# Design review: a nanobody against Aliivibrio DOPA 4,5-dioxygenase

Target sequence: MPQLDIHGYHIHVYFDESNIDYAIALTESVHKEYGYELGRINKKPVGPHPVWSRQVSFKQENYDEVLTYLTLHQNGLSILIHPLTDDEYLDHTQSAVWLGTPLKLDISIFTKK

Starting nanobody: QVQLVESGGGLVQPGGSLRLSCAASGFTFGGMSGYTMGWFRQAPGQGLEAVAAIFGFTDIPYYADSVKGRFTISRDNSKNTLYLQMNSLRAEDTAVYYCAAAENPNRVRPSNFAYWGQGTLVTVSS

Folding the sequences together gives this model.
Amino acid sequence: MPQLDIHGYHIHVYFDESNIDYAIALTESVHKEYGYELGRINKKPVGPHPVWSRQVSFKQENYDEVLTYLTLHQNGLSILIHPLTDDEYLDHTQSAVWLGTPLKLDISIFTKK
Amino acid sequence: QVQLVESGGGLVQPGGSLRLSCAASGFTFGGMSGYTMGWFRQAPGQGLEAVAAIFGFTDIPYYADSVKGRFTISRDNSKNTLYLQMNSLRAEDTAVYYCAAAENPNRVRPSNFAYWGQGTLVTVSS
């Protein structure tokens, strides 16, 4: 496999009507402590994400702290953690980490054409 | 057997500050930290609305959009006390403020909270 440079990380916290308050509070807490960008609240599937979600961006140097924080605070939510490289397909498949129940992403958007 | 008693309400001018306390008792083993606790308010002629909460075990805070940046929720588990620091108060913050507690709610809504205090009045007026 070619060596891929990691330019940062995303987390995606997934939720629905029943747990949105906790999920949003969690993303804001992670962003305040460790993140550099807080995404919009998506109350519909967007891109590869099959349900409601919110993104937080963070740097590789904070990975251990973010992972520890999320492990302790995920509270039954599904959470995707993936690197940002030039290979979005690998970022969302082999290189992805899941907390809670993994979701089926729409990865066909990375392989079309 | 969970009992909640609010204090610290009163009259304050717009732009002022006030700190509410909620003394709690009757929690099981694990004490207060295993409960989600929060503040709700009811203005005259209005329904209850969420103000702020701290989720059980995680201590992650929740804030209604109308109070973000102005209010700070905190708790001291060794004293079984929940606090609400209210800064930059506005006339629309006038309400009876209730302390509430629940086991493991995923939404901060009145219907998800089982234990309630009797309320403390906050009046913001010149």

The target site spans a helical face from Ile20 to Lys32, the preceding Glu17–Asn19 loop, and a neighbouring patch around His73 and Asn75. The nanobody's CDR2 loop covers the helical face, while CDR3 meets the acidic Glu17 and Asp21. Numbering is sequential along each chain, not by an antibody scheme.

All structures and binding effects here are computed rather than measured, and may be mistaken. Each mutant is made from, and compared with, the best design so far, called the template.

## Asparagine 104 to leucine, valine 108 to arginine

In CDR3, Asn104 grazes target Asn75, and the Val108 backbone hydrogen-bonds to target Asp21. This mutant shows a loss of predicted affinity. It has no reliable pose, so contacts cannot apportion the blame.

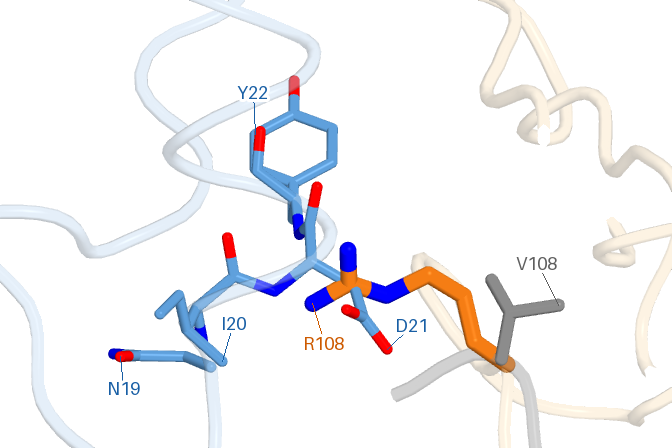
Valine 108 to arginine, laid onto the template's pose, with the old side chain gray, the new orange, and target Asn19, Ile20, Asp21 and Tyr22 blue. Dashes in these pictures mark polar contacts in a single prediction; a bond that most other predictions lack is treated as absent in the text.

## Isoleucine 60 to alanine, valine 108 to histidine

Ile60 in CDR2 rests against target Tyr22, Ala25, Leu26 and His73, and Val108 bonds to target Asp21. Predicted binding is about unchanged, so the template stays. Ala60 loses steady contact, while His108 keeps the backbone bond and packs against Asp21. The pose shifts, bringing binder Phe57 onto Tyr22 and Leu26, which may compensate.

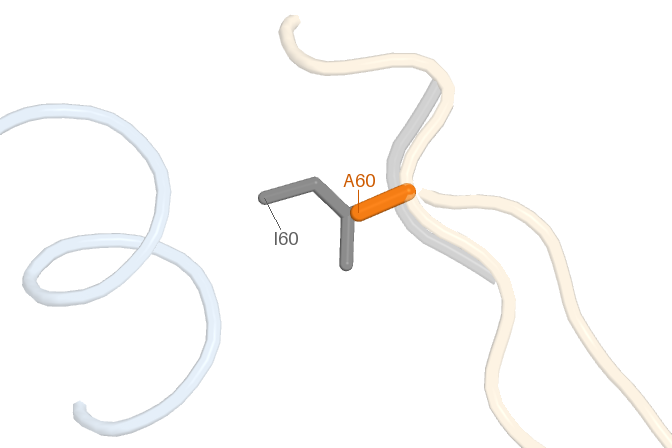
Isoleucine 60 to alanine, with the old binder laid onto the new pose and no target residue close enough to draw.

## Valine 108 to arginine

This change alone replaces the valine whose backbone bonds to target Asp21. In a word, the prediction is worse. No dependable pose emerges, but nearby acids are apparently not enough to make arginine suit this position.

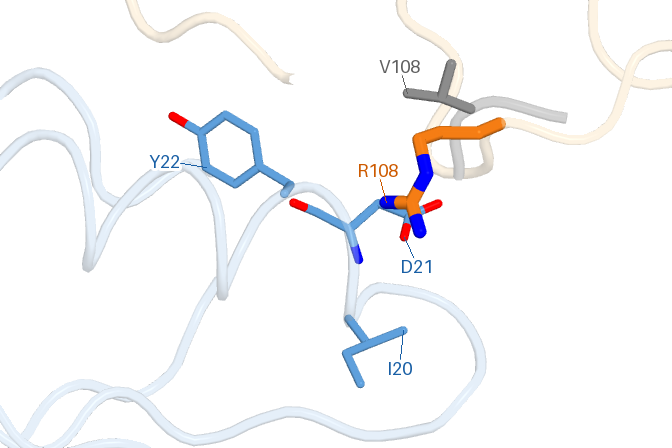
Valine 108 to arginine, laid onto the template's pose beside target Ile20, Asp21 and Tyr22.

## Valine 108 to lysine

The same valine beside target Asp21 gives way to another positive residue. Once lysine is introduced, the nanobody is expected to bind far more weakly. Its placement is uncertain; long, charged side chains may fit poorly here.

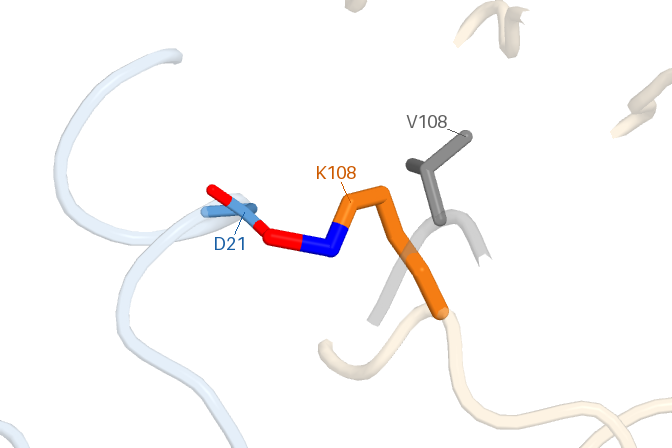
Valine 108 to lysine beside target Asp21.

## Isoleucine 60 to proline, arginine 107 to lysine

Ile60 covers the target's helical face, while Arg107 in CDR3 forms salt bridges with target Glu17 and Asp21 and bonds to the Glu17 backbone. The predicted loss is large, with no trustworthy pose. Proline may distort CDR2, or lysine may lack the hydrogen-bonding reach of arginine's forked tip.

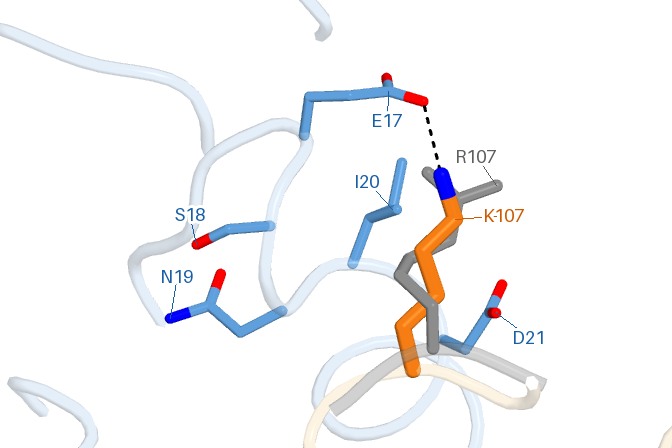
Arginine 107 to lysine beside target Glu17 through Asp21.

## Threonine 58 to valine

Thr58 in CDR2 touches target Tyr22 and His73, hydrogen-bonding to the first and, through its backbone, to the second. Predicted binding is greatly improved, and this mutant becomes the template. Val58 lies against target Ser29 and His73. Binder Phe55 gains target Ala25, binder Phe57 gains His73, and binder Ile60 trades target Tyr22, Leu26 and His73 for Glu28. Swapping a hydroxyl for a methyl probably lets CDR2 settle into better nonpolar packing.

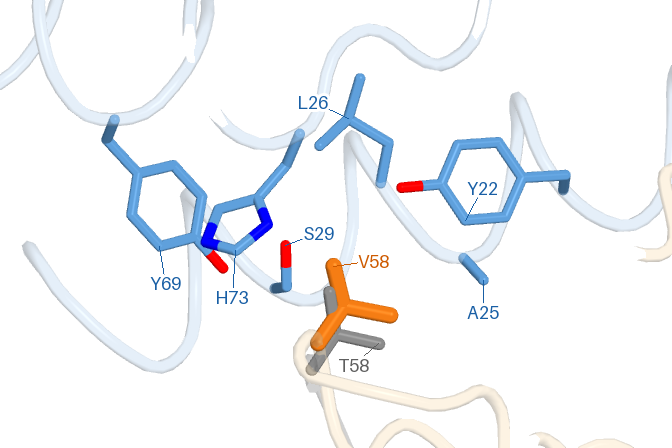
Threonine 58 to valine, with the old binder laid onto the new pose, near target Tyr22, Ser29 and His73.

## Asparagine 106 to lysine, valine 108 to arginine

Asn106 in CDR3 touches target Asn19 and hydrogen-bonds to Asn75 and the Tyr22 backbone; Val108 sits against target Asp21. The computed verdict is far worse. Lys106 bonds to the Asn75 backbone and Arg108 gains a salt bridge with Asp21, but binder Val58, Ile60 and Tyr62 lose contacts. The arginine may disturb CDR2's seating, consistent with its poor showing alone.

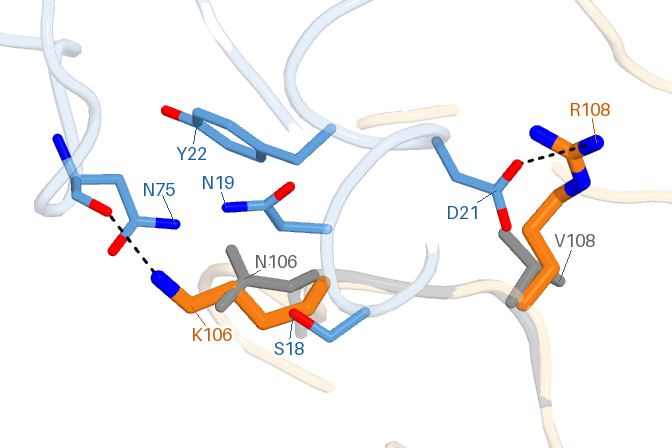
Asparagine 106 to lysine and valine 108 to arginine near target Asn19, Asp21, Tyr22 and Asn75.

## Glycine 56 to alanine

Gly56 in CDR2 has no lasting target contact. With alanine introduced, modelled binding is neither tighter nor weaker, and glycine stays. The added methyl finds no partner either.

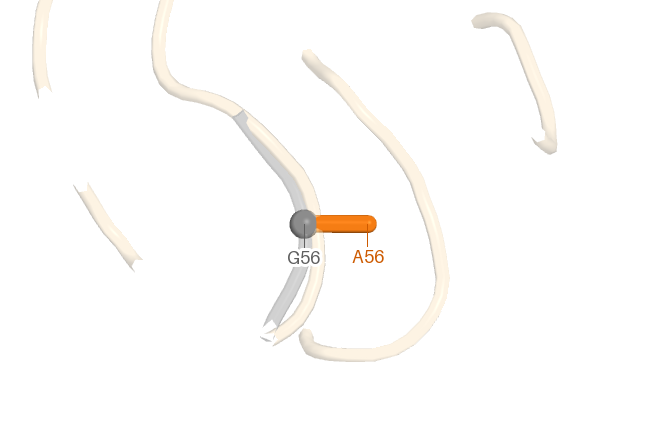
Glycine 56 to alanine, with no target residue close enough to draw.

## Phenylalanine 55 to histidine

Phe55 in CDR2 lies across target Asp21, Tyr22 and Ala25. The mutant suffers a large loss of predicted affinity. His55 retains only Ala25, and binder Tyr62 leaves Asp21, suggesting that this patch needs the larger, less polar ring.

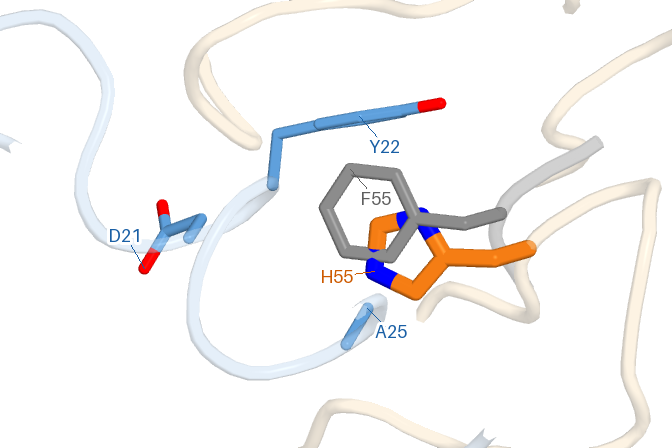
Phenylalanine 55 to histidine beside target Asp21, Tyr22 and Ala25.

## Phenylalanine 29 to serine, asparagine 106 to lysine

Binder Phe29 in CDR1 makes no stable target contact, while Asn106 meets target Asn19, Tyr22 and Asn75. Predicted binding is weakened relative to the template. Lys106 keeps those partners, now bonding to the Asn75 backbone, and the serine stays unengaged. The contacts do not explain the loss.

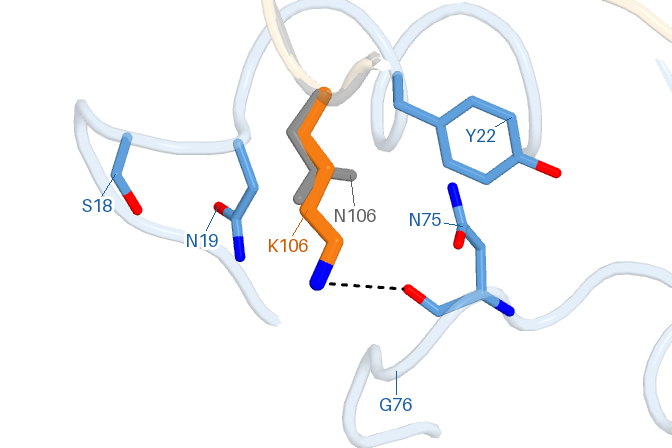
Asparagine 106 to lysine near target Asn19, Tyr22 and Asn75.

## Glycine 56 to alanine, asparagine 106 to lysine

Gly56 has no steady partner, and Asn106 links target Asn19, Tyr22 and Asn75. In a word, the prediction is neutral, and the template stands. Lys106 again reaches the Asn75 backbone, apparently an even trade for asparagine's bond.

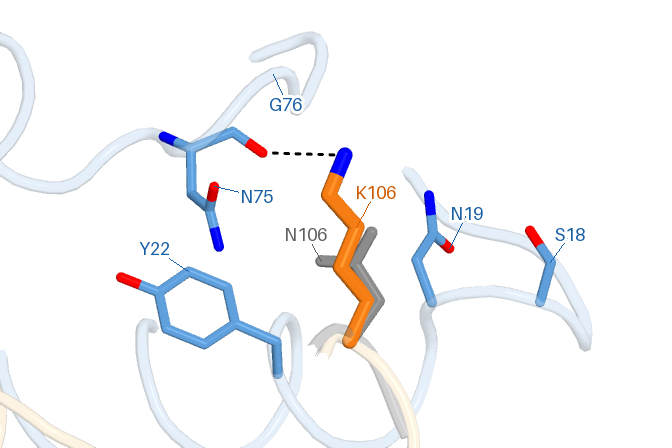
Asparagine 106 to lysine among target Ser18, Asn19, Tyr22, Asn75 and Gly76.

## Phenylalanine 57 to tyrosine, arginine 107 to proline

Phe57 in CDR2 touches target His73, and Arg107 spans target Glu17 through Asp21. With both changes, the nanobody becomes a far weaker binder in the model, lacking a reliable pose. Proline cannot form arginine's salt bridges, a plausible cause, though tyrosine may contribute.

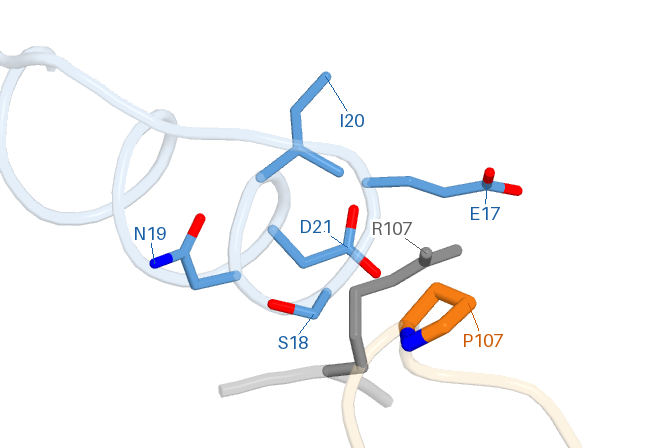
Arginine 107 to proline beside target Glu17 through Asp21.

## Asparagine 104 to histidine

Asn104 only brushes target Asn75. Predicted affinity stays about level, and the change is not kept. Histidine's contact is equally faint, suggesting a peripheral position.

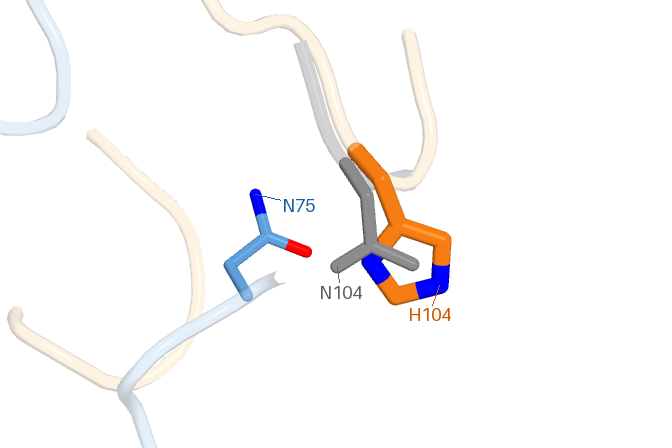
Asparagine 104 to histidine beside target Asn75.

## Aspartate 59 to leucine, tyrosine 62 to phenylalanine

In CDR2, Asp59 holds target Lys32 by a salt bridge and a backbone hydrogen bond, while Tyr62 leans on target Asp21. Computed binding is essentially unchanged, and the template stays. Leu59 loses Lys32 and Phe62 keeps Asp21, so neither the bridge nor the hydroxyl appears essential.

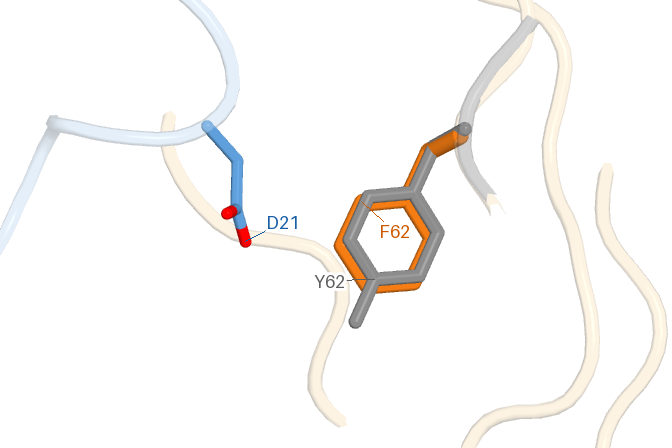
Tyrosine 62 to phenylalanine beside target Asp21.

## Asparagine 106 to lysine, alanine 114 to aspartate

Asn106 contacts target Asn19, Tyr22 and Asn75, while Ala114 in CDR3 has no steady partner. The prediction is better, and both changes enter the template. Lys106 packs against Asn75 and bonds to its backbone, while Asp114 stays off the target. Earlier lysine mutants make the same contacts without a gain, so the credit belongs to the pair, for reasons the contacts leave open.

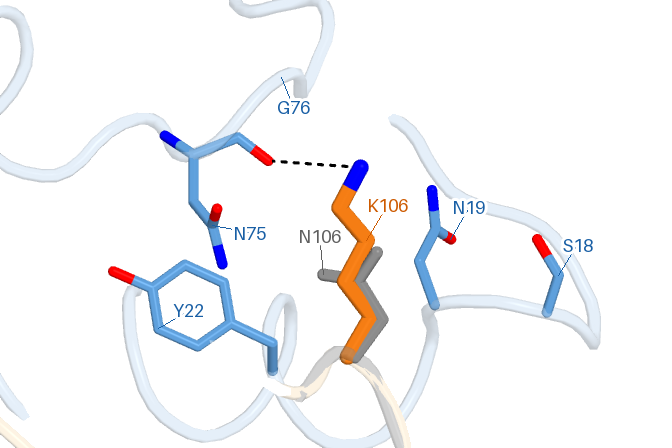
Asparagine 106 to lysine beside target Asn19, Tyr22 and Asn75.

## Asparagine 112 to tyrosine

Asn112 in CDR3 makes no persistent target contact. Once tyrosine is introduced, expected binding is far weaker. The ring skims target Ser18, and binder Asp59 loses its bridge to target Lys32. The added bulk may disturb the loop or tilt the binder.

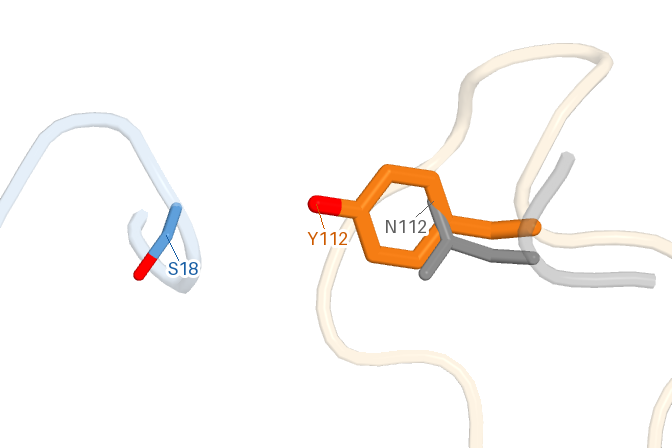
Asparagine 112 to tyrosine near target Ser18.

## Phenylalanine 29 to serine

Binder Phe29, which has no steady target partner, now changes alone. Predicted affinity falls. The serine gains no contact, and binder Asp59 loses its bridge to target Lys32. Both mutants carrying this serine fare worse, so the ring may support the nanobody's own loops.

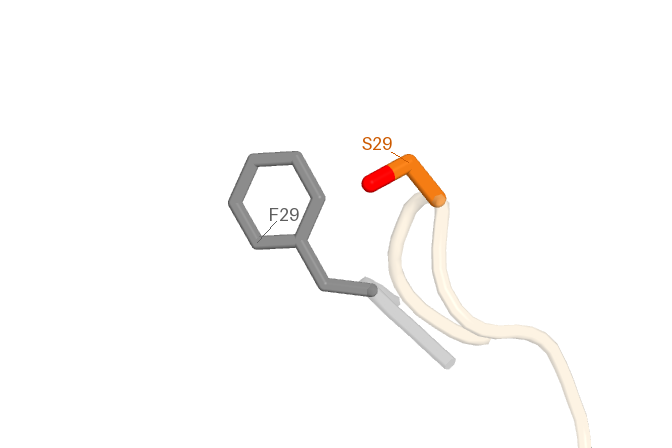
Phenylalanine 29 to serine, with no target residue close enough to draw.

## Lysine 106 to isoleucine

Lys106 touches target Asn19 and Asn75 and bonds to the Tyr22 and Asn75 backbones. Modelled binding is weakened, so lysine stays. Ile106 keeps Asn19 and Tyr22 but loses Asn75, and binder Arg107 slips off target Ser18 and Asn19. The position probably needs a side chain that can donate a hydrogen bond.

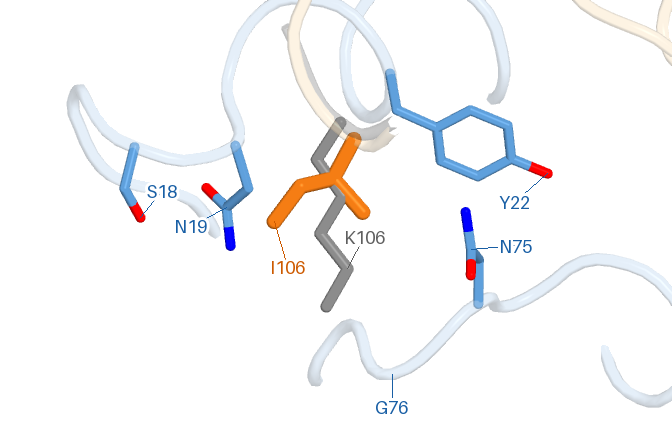
Lysine 106 to isoleucine near target Asn19, Tyr22 and Asn75.

## The resulting design and the target's preferences

Best design: QVQLVESGGGLVQPGGSLRLSCAASGFTFGGMSGYTMGWFRQAPGQGLEAVAAIFGFVDIPYYADSVKGRFTISRDNSKNTLYLQMNSLRAEDTAVYYCAAAENPKRVRPSNFDYWGQGTLVTVSS

It carries threonine 58 to valine, asparagine 106 to lysine and alanine 114 to aspartate. Its predicted binding is far better than that of the starting nanobody, with moderate confidence in the interface.

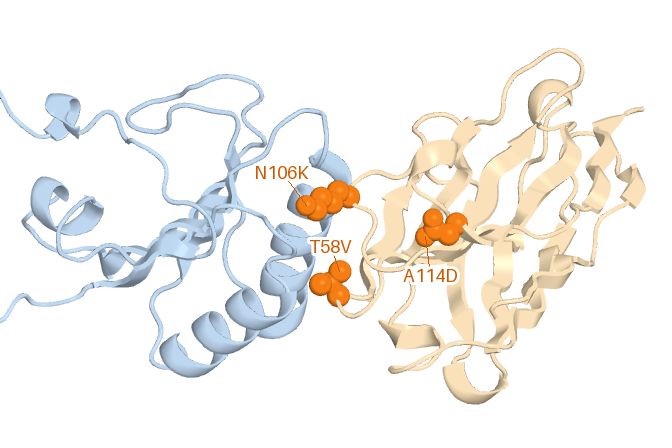
The final complex, with the target pale blue, the binder pale orange and the changed side chains as orange spheres.

The predictions favor nonpolar CDR2 side chains on the target's helices: binder Phe55 over target Asp21, Tyr22 and Ala25, and binder Val58 against target Ser29 and His73, flanked by binder Phe57 and Ile60. In CDR3, they favor Arg107 bridging target Glu17 and Asp21, a compact Val108 with its backbone bonded to Asp21, and a hydrogen-bond donor at 106 reaching target Asn75, best as lysine paired with binder Asp114.

Binder positions 56, 59, 62 and 104 appear to allow some variation. The predictions disfavor arginine or lysine at 108, histidine at 55, isoleucine at 106 and, on the evidence of paired changes only, replacing Arg107. They also disfavor serine at 29 and tyrosine at 112, so a binder residue without target contacts is not necessarily free to change.